# Nanobody mutations against a predicted transcriptional regulator from Eubacteriales

Target, a predicted transcriptional regulator from Eubacteriales (possibly one domain of it): MAISYKKLWKMLIDKDLSKTELTRIAGLSTNAMAKLGRNEDVRVTTLEKLCTTLDCKLDDIVEFIPDQQQSERGD

Starting nanobody, numbered sequentially along the chain: EVQLVESGGGLVQAGGSLGLSCSASGLTSNFLYLGWYRQAPGKQREFVARIFKVGVTMYADTVKGRFTISRDNAKNTVYLQMNSLKPEDTAVYYCSSRDLSGARYWGQGTLVTVSS

Here is the predicted structure of the unmutated complex.
Amino acid sequence: MAISYKKLWKMLIDKDLSKTELTRIAGLSTNAMAKLGRNEDVRVTTLEKLCTTLDCKLDDIVEFIPDQQQSERGD
Amino acid sequence: EVQLVESGGGLVQAGGSLGLSCSASGLTSNFLYLGWYRQAPGKQREFVARIFKVGVTMYADTVKGRFTISRDNAKNTVYLQMNSLKPEDTAVYYCSSRDLSGARYWGQGTLVTVSS
Repeated sequence: MAISYKKLWKMLIDKDLSKTELTRIAGLSTNAMAKLGRNEDVRVTTLEKLCTTLDCKLDDIVEFIPDQQQSERGD
Repeated sequence: EVQLVESGGGLVQAGGSLGLSCSASGLTSNFLYLGWYRQAPGKQREFVARIFKVGVTMYADTVKGRFTISRDNAKNTVYLQMNSLKPEDTAVYYCSSRDLSGARYWGQGTLVTVSS
């Protein structure tokens, strides 16, 4: 299982928000934003800040993706 | 109902200054930002500046250092102070708001003409 924040980026496009704007209005560190961009784990408090700022639920910004690369390697 | 009414547009010489205001009524508690966009003849409407409910401001690169956006929460009014104006700033300036549900509202626009 991999984490995807694709829904978050789509939401920013829909709201005409940049990553820089989101970082500022949600009070995120640049490191937290970088991790989101790389689809890495972030603190739950980071996700809470995003949901509070965007008035949304966790399911609106986070998605779990089946691991396709294990299939391709035959493991 | 959300209503946005711009004022302050007019003719100004290059290098001059002009202040725009936008009176906003009917804003919901869930608004995300108020801001200014502009549209020059034959061009797409483009972002100029916005101010978020939490007070963060953002500017287009073409206006940074020359324009200042501010808001008077008590009067529900947003302002755009435009300094060091250039002929390429000539456009109709629109006040806009967006809320967290995705709804966007526009004013009718105010013309700013910068003569060389």

All structures and outcomes below were computed with a structure prediction model, and none has been tested experimentally.

## CDR2 and CDR3 at target E21 and K15

The first candidate combined M58→S in CDR2 with R98→I in CDR3, and its predicted binding was stronger than that of the starting nanobody. M58 had rested against target E21 and R24, whereas serine touched only E21 and hydrogen-bonded to it. Isoleucine kept the contact with target K15 but gave up arginine's hydrogen bonds to the D14 and K15 backbone. Binder L32 also lost its packing against target L17. The new hydrogen bond may have helped, as may removing a positive charge beside a lysine, but the two effects could not be separated. This candidate became the baseline, the design on which further mutations were made.

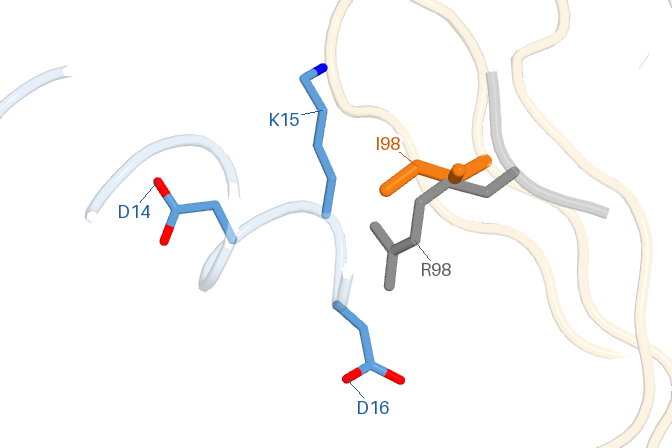
R98→I beside target D14, K15 and D16, with the old side chain in gray, the new one in orange and target residues in blue. In every panel, a dashed line is a polar contact in that particular model; the text follows the consensus of the predictions, so the two can differ.

S101→D, in CDR3, left the modelled interaction essentially unchanged. Serine and aspartate both only grazed target K15, so the added negative charge found no steady partner. The baseline kept S101.

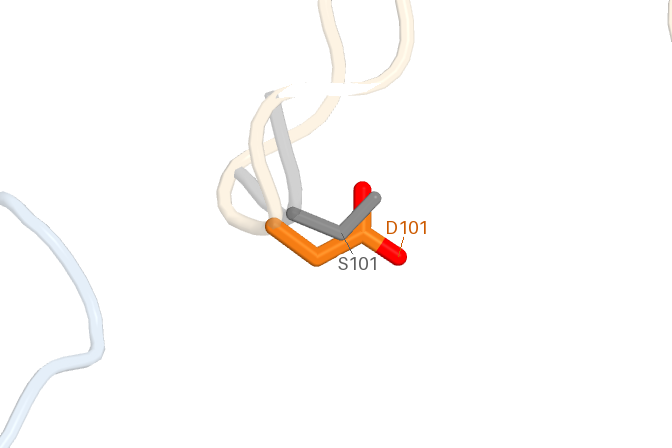
S101→D, with no target residue near enough to be drawn.

Together, S58→T in CDR2 and G102→F in CDR3 were expected to reduce affinity. Threonine preserved serine's hydrogen bond and packing with target E21. Phenylalanine lay against target M11, D14 and K15, where glycine had only brushed K15. The contacts therefore grew and did not explain the decline. Losing glycine's flexibility might have strained the loop, although threonine could also have been responsible. Neither mutation was kept.

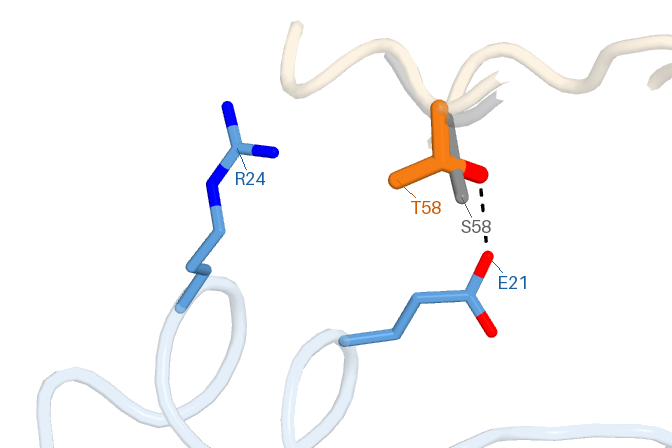
S58→T with target E21 and R24.

With I98→E, predicted binding was much weaker. Isoleucine had packed against target K15, but the glutamate variant could not be placed reliably on the target. Although a salt bridge to the lysine might seem plausible, K15 is flanked by D14 and D16, which probably repel an incoming acid. The mutation was discarded.

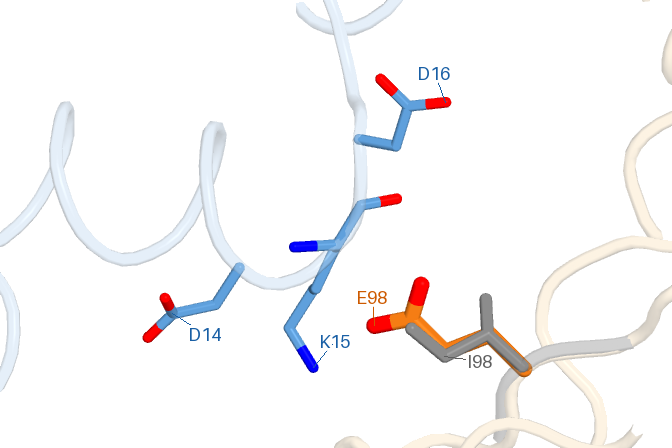
I98→E near target D14, K15 and D16, overlaid on the baseline pose.

I98→L was expected to enhance affinity. Both isomers packed against target K15, whose long hydrocarbon stem offers a surface for nonpolar side chains. Since the partner was unchanged, the gain may have reflected shape: leucine branches farther from the backbone and could fit that stem better. L98 entered the baseline.

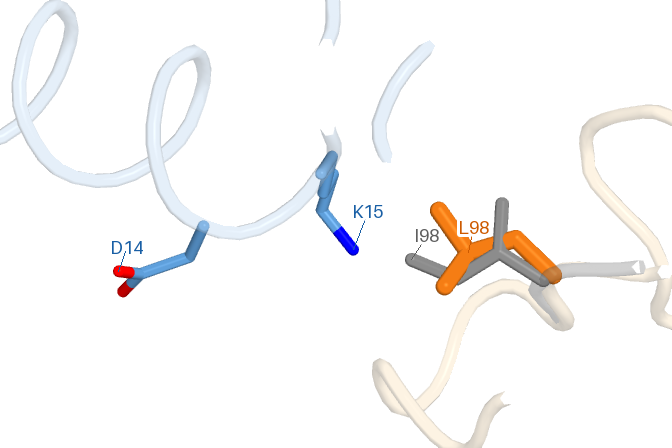
I98→L next to target D14 and K15.

## CDR1 and CDR2 around target I25

The modelled interaction became far weaker with L32→V in CDR1. Leucine had made only glancing contacts with target K15, L17, I25 and T53, yet with valine no dependable binding arrangement emerged. Such light contacts did not readily account for the loss. Leucine's length may be needed to fill space or to support the neighbouring loops, and the baseline retained it.

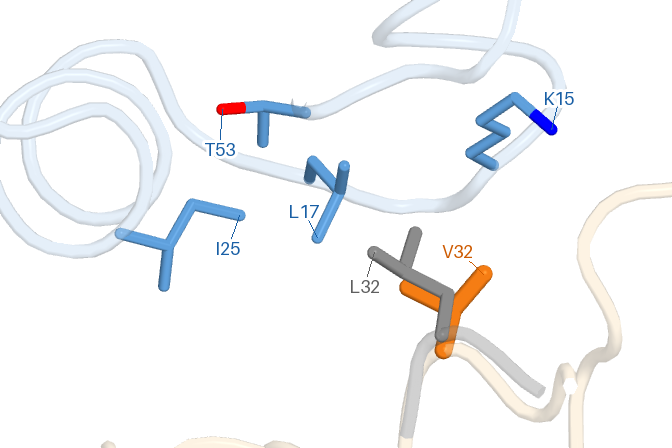
L32→V among target K15, L17, I25 and T53.

Pairing V56→T in CDR2 with R104→L in CDR3 was expected to reduce affinity sharply. V56 had sat against target R24 and I25, while R104 lay at the margin of K15 and D16. The variant's position on the target was uncertain. Threonine resembles valine in shape but puts a hydroxyl at a largely nonpolar contact, and R104→L removed a positive charge near an aspartate. Either could have mattered, and both were dropped.

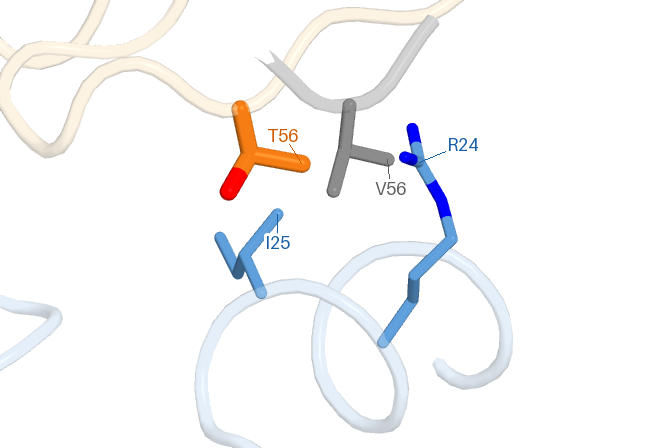
V56→T with target R24 and I25.

V56→T combined with S58→M also gave much weaker predicted binding, with no trustworthy model of the complex. Methionine could not supply serine's hydrogen bond to target E21, but it had been compatible with a bound arrangement in the starting nanobody. That observation, and the mutation shared with the previous candidate, cast suspicion on threonine beside target R24 and I25, although it was never tested alone. The baseline stood.

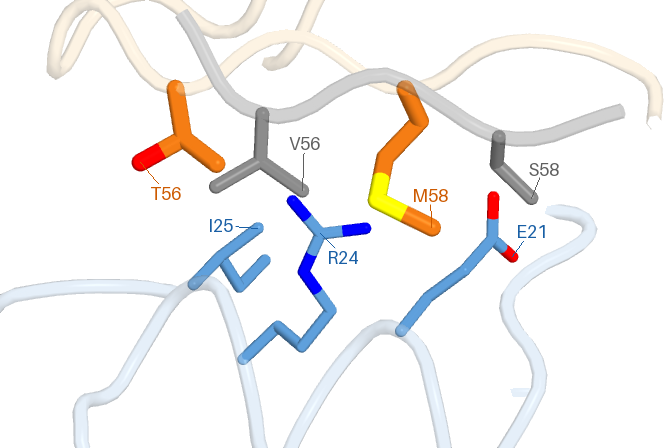
S58→M and V56→T facing target E21, R24 and I25.

V56→I made no appreciable difference to predicted affinity. Isoleucine met target R24 and I25 just as valine had, suggesting that the site accepted a slightly larger hydrophobic group without benefiting from it. Valine was retained.

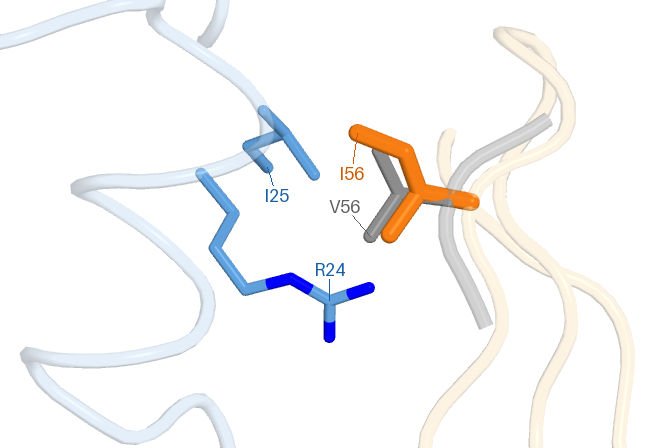
V56→I against target R24 and I25.

The modelled interaction grew stronger with K53→S in CDR2. Neither lysine nor serine made persistent contact with the target, so the contacts offered no explanation. The position lies between binder F52 and V54, both of which packed against target I25, and a small, uncharged residue may have helped the loop present them. S53 was carried forward in the baseline.

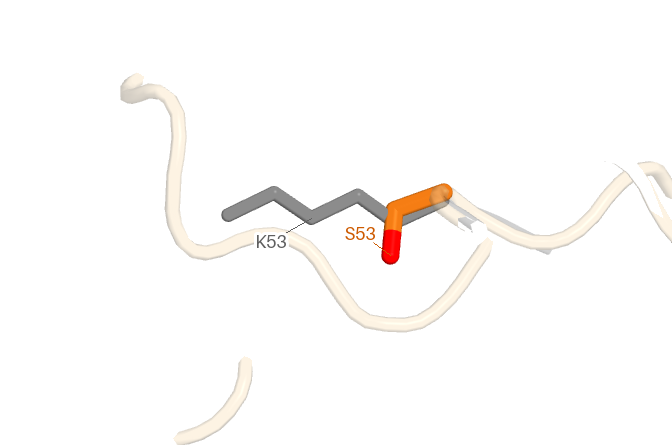
K53→S, with no target residue close enough to appear.

## CDR2 from target D16 to R24, and the adjoining loops

Predicted binding was far weaker after R50→Y in CDR2. Arginine had formed salt bridges with target D16 and E21, hydrogen-bonded to the D16 backbone and packed against E21. The tyrosine variant had no well-defined placement. A neutral aromatic ring cannot balance two carboxylates, so losing this charged network was the likely cause. R50 stayed.

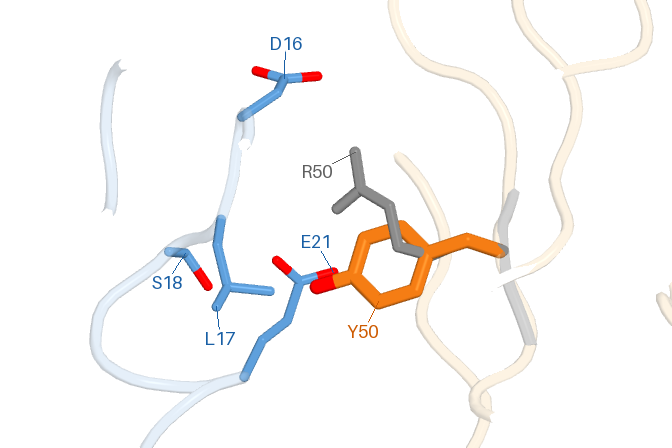
R50→Y near target D16, L17, S18 and E21, superimposed on the baseline pose.

The candidate carrying V56→P and L98→I was expected to reduce affinity. Proline still touched target I25 but lost valine's contact with R24. Isoleucine packed against target K15 as leucine had, and binder L32 gained packing there too. Because L98→I reversed an earlier improvement, it probably contributed to the decline, leaving the cost of proline uncertain. Neither mutation was adopted.

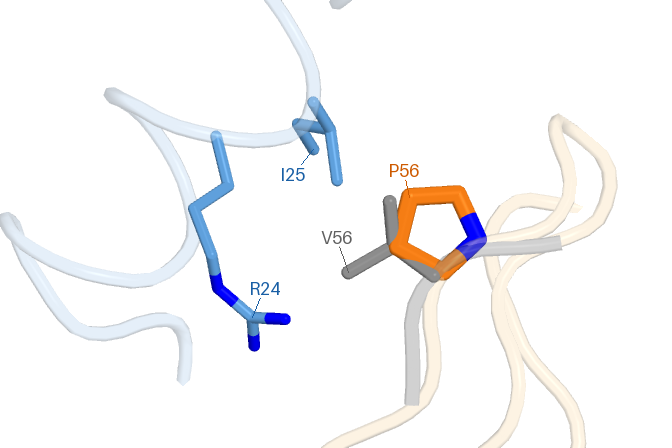
V56→P beside target R24 and I25.

For F31→Y in CDR1, predicted binding was about equal to the baseline's. Neither ring engaged the target consistently, and the added hydroxyl apparently had nothing to bond with across the interface. F31 remained.

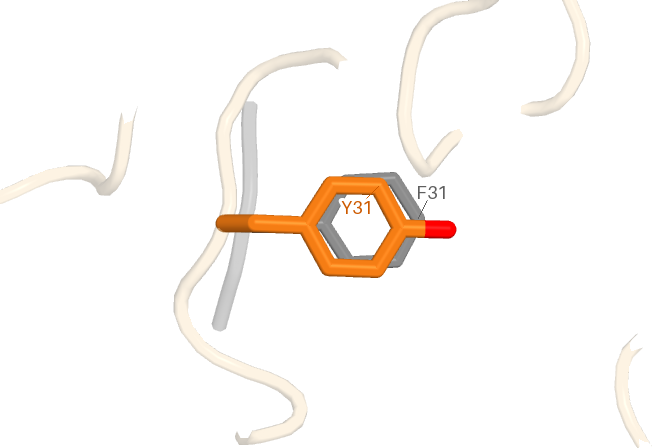
F31→Y, with no target residue within drawing range.

R50→Y together with T57→I, both in CDR2, greatly weakened the modelled interaction and left the binding arrangement unresolved. The arginine bridging target D16 and E21 was again absent. T57 had hydrogen-bonded to target R24 through its backbone, which isoleucine could in principle also do. Since R50→Y alone had caused a large loss, the result said little about position 57. The pair was rejected.

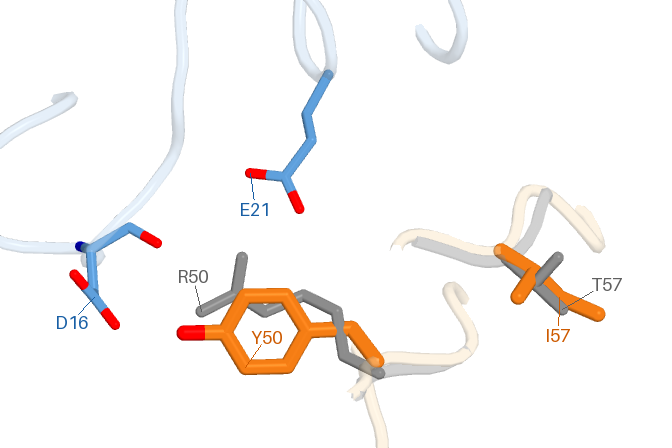
R50→Y and T57→I placed on the baseline pose, with target D16 and E21.

## CDR3 at target K15 and D55

A large reduction in affinity was expected from L98→S with L100→D. The two leucines had rested on target K15 and D55, respectively, and the variant could not be positioned with confidence. Serine offered little surface to cover the lysine stem, while aspartate brought a negative charge toward D55. Both were plausible liabilities, but their shares were unknown. The baseline kept both leucines.

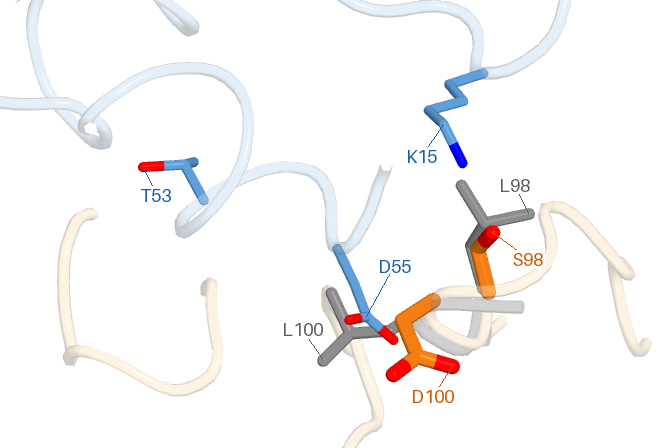
L98→S and L100→D with target K15, T53 and D55, shown on the baseline pose.

## The target L17–E21–I25 surface and its borders

With F52→E and T57→K in CDR2, the modelled interaction was much weaker. F52 had covered target L17, E21 and I25, and the T57 backbone had bonded to target R24. No reliable complex was obtained for the variant. Glutamate replaced a hydrophobic ring with an acid close to E21, and lysine added a positive charge near R24, so either might have introduced repulsion. Neither was retained.

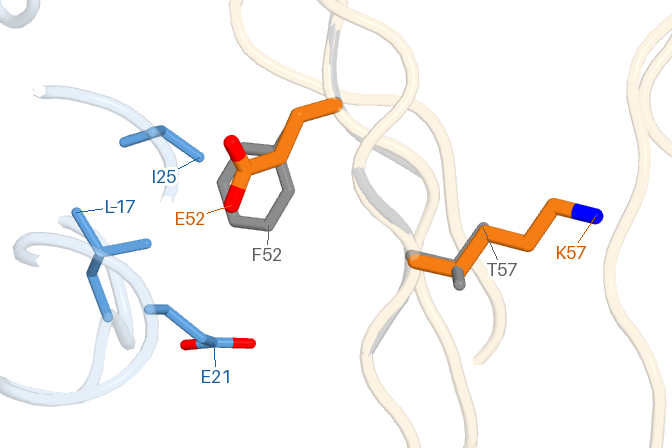
F52→E and T57→K overlaid on the baseline pose, with target L17, E21 and I25.

L32→D in CDR1 was expected to reduce affinity severely. Leucine had lightly touched target K15, I25 and T53, whereas the aspartate variant had no credible placement. Both valine and aspartate are shorter than leucine in nonpolar reach, which suggested that its bulk mattered more than its contacts indicated. Aspartate may also have been costly to shield from water. L32 was kept.

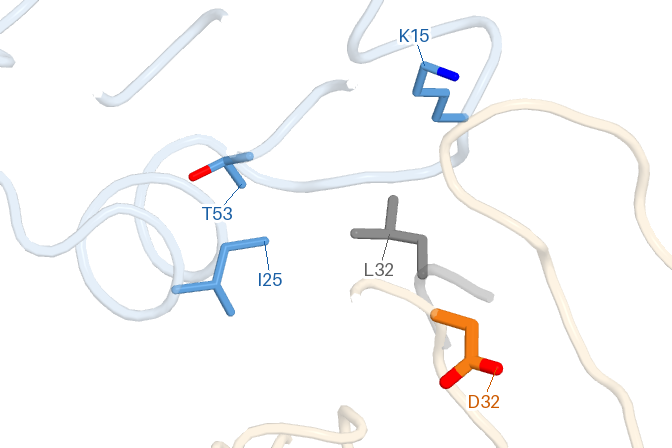
L32→D near target K15, I25 and T53.

F52→R likewise made predicted binding far weaker. Arginine might have paired with target E21, but no convincing bound arrangement was found. This single mutation isolated position 52 and suggested that a flexible, charged side chain could not replace the ring's coverage of target L17 and I25. The baseline was unchanged.

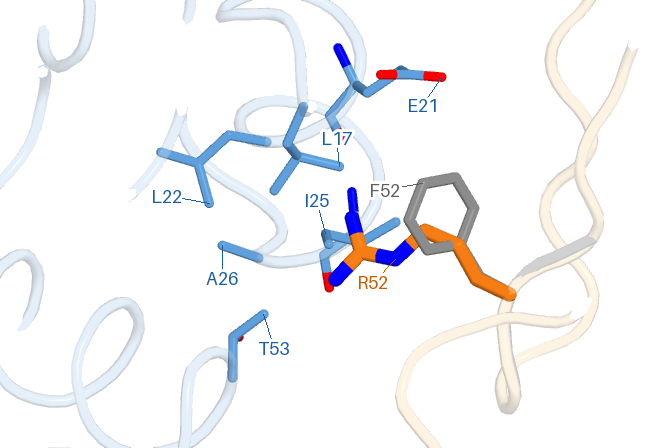
R52 from the F52→R variant, laid onto the baseline pose among target L17, E21, L22, I25, A26 and T53.

The combination of S58→D in CDR2 and L100→M in CDR3 caused a steep drop in predicted affinity, and its contacts could not be assigned reliably. S58 had hydrogen-bonded to target E21, and L100 had packed against target D55. Methionine was a fairly conservative replacement, whereas aspartate set one carboxylate against another. S58→D was thus the likelier cause, though it was not isolated. Both mutations were set aside.

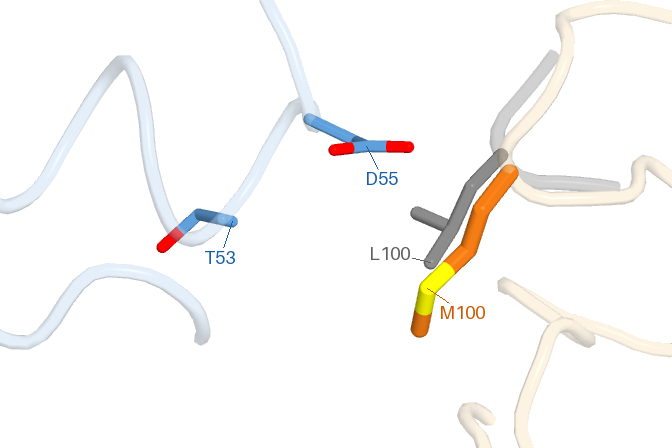
L100→M near target T53 and D55, superimposed on the baseline pose.

## The resulting interface

The best design differed from the start by K53→S, M58→S and R98→L, the last reached by way of isoleucine. Its predicted binding was much stronger than the starting nanobody's, although the interface was modelled with only moderate confidence.

Best design: EVQLVESGGGLVQAGGSLGLSCSASGLTSNFLYLGWYRQAPGKQREFVARIFSVGVTSYADTVKGRFTISRDNAKNTVYLQMNSLKPEDTAVYYCSSLDLSGARYWGQGTLVTVSS

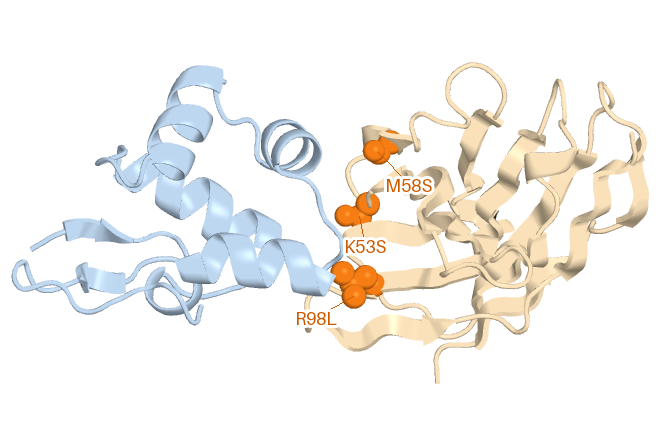
The whole complex, with the target in pale blue, the nanobody in pale orange and the side chains that differ from the start as orange spheres.

The predictions favored a positive charge at binder position 50, where arginine bridged target D16 and E21. Around it, framework Y37 hydrogen-bonded to target D16, and the small hydroxyl side chain of S58 bonded to target E21. Binder Y33 hydrogen-bonded to the target K15 backbone, and the T57 backbone to target R24. Y33 and Y37 were never varied.

Nonpolar side chains carried the rest of the modelled interface: phenylalanine at 52 over target L17 and I25, V54 on I25, and valine or isoleucine at 56 against R24 and I25. Leucine was the preferred residue at 98, along target K15, and at 32, despite its light contacts. L100 on target D55 was changed only in pairs, so its requirements remained less certain. Serine was favored over lysine at 53 without touching the target, while the mutations at 31 and 101 made little difference.

The predictions argued against replacing R50 with tyrosine, shortening L32, or placing a charged residue at 52 or an acid at 98. More tentatively, they disfavored a polar residue at 56 and acids at 58 or 100, where they would face the target's own carboxylates.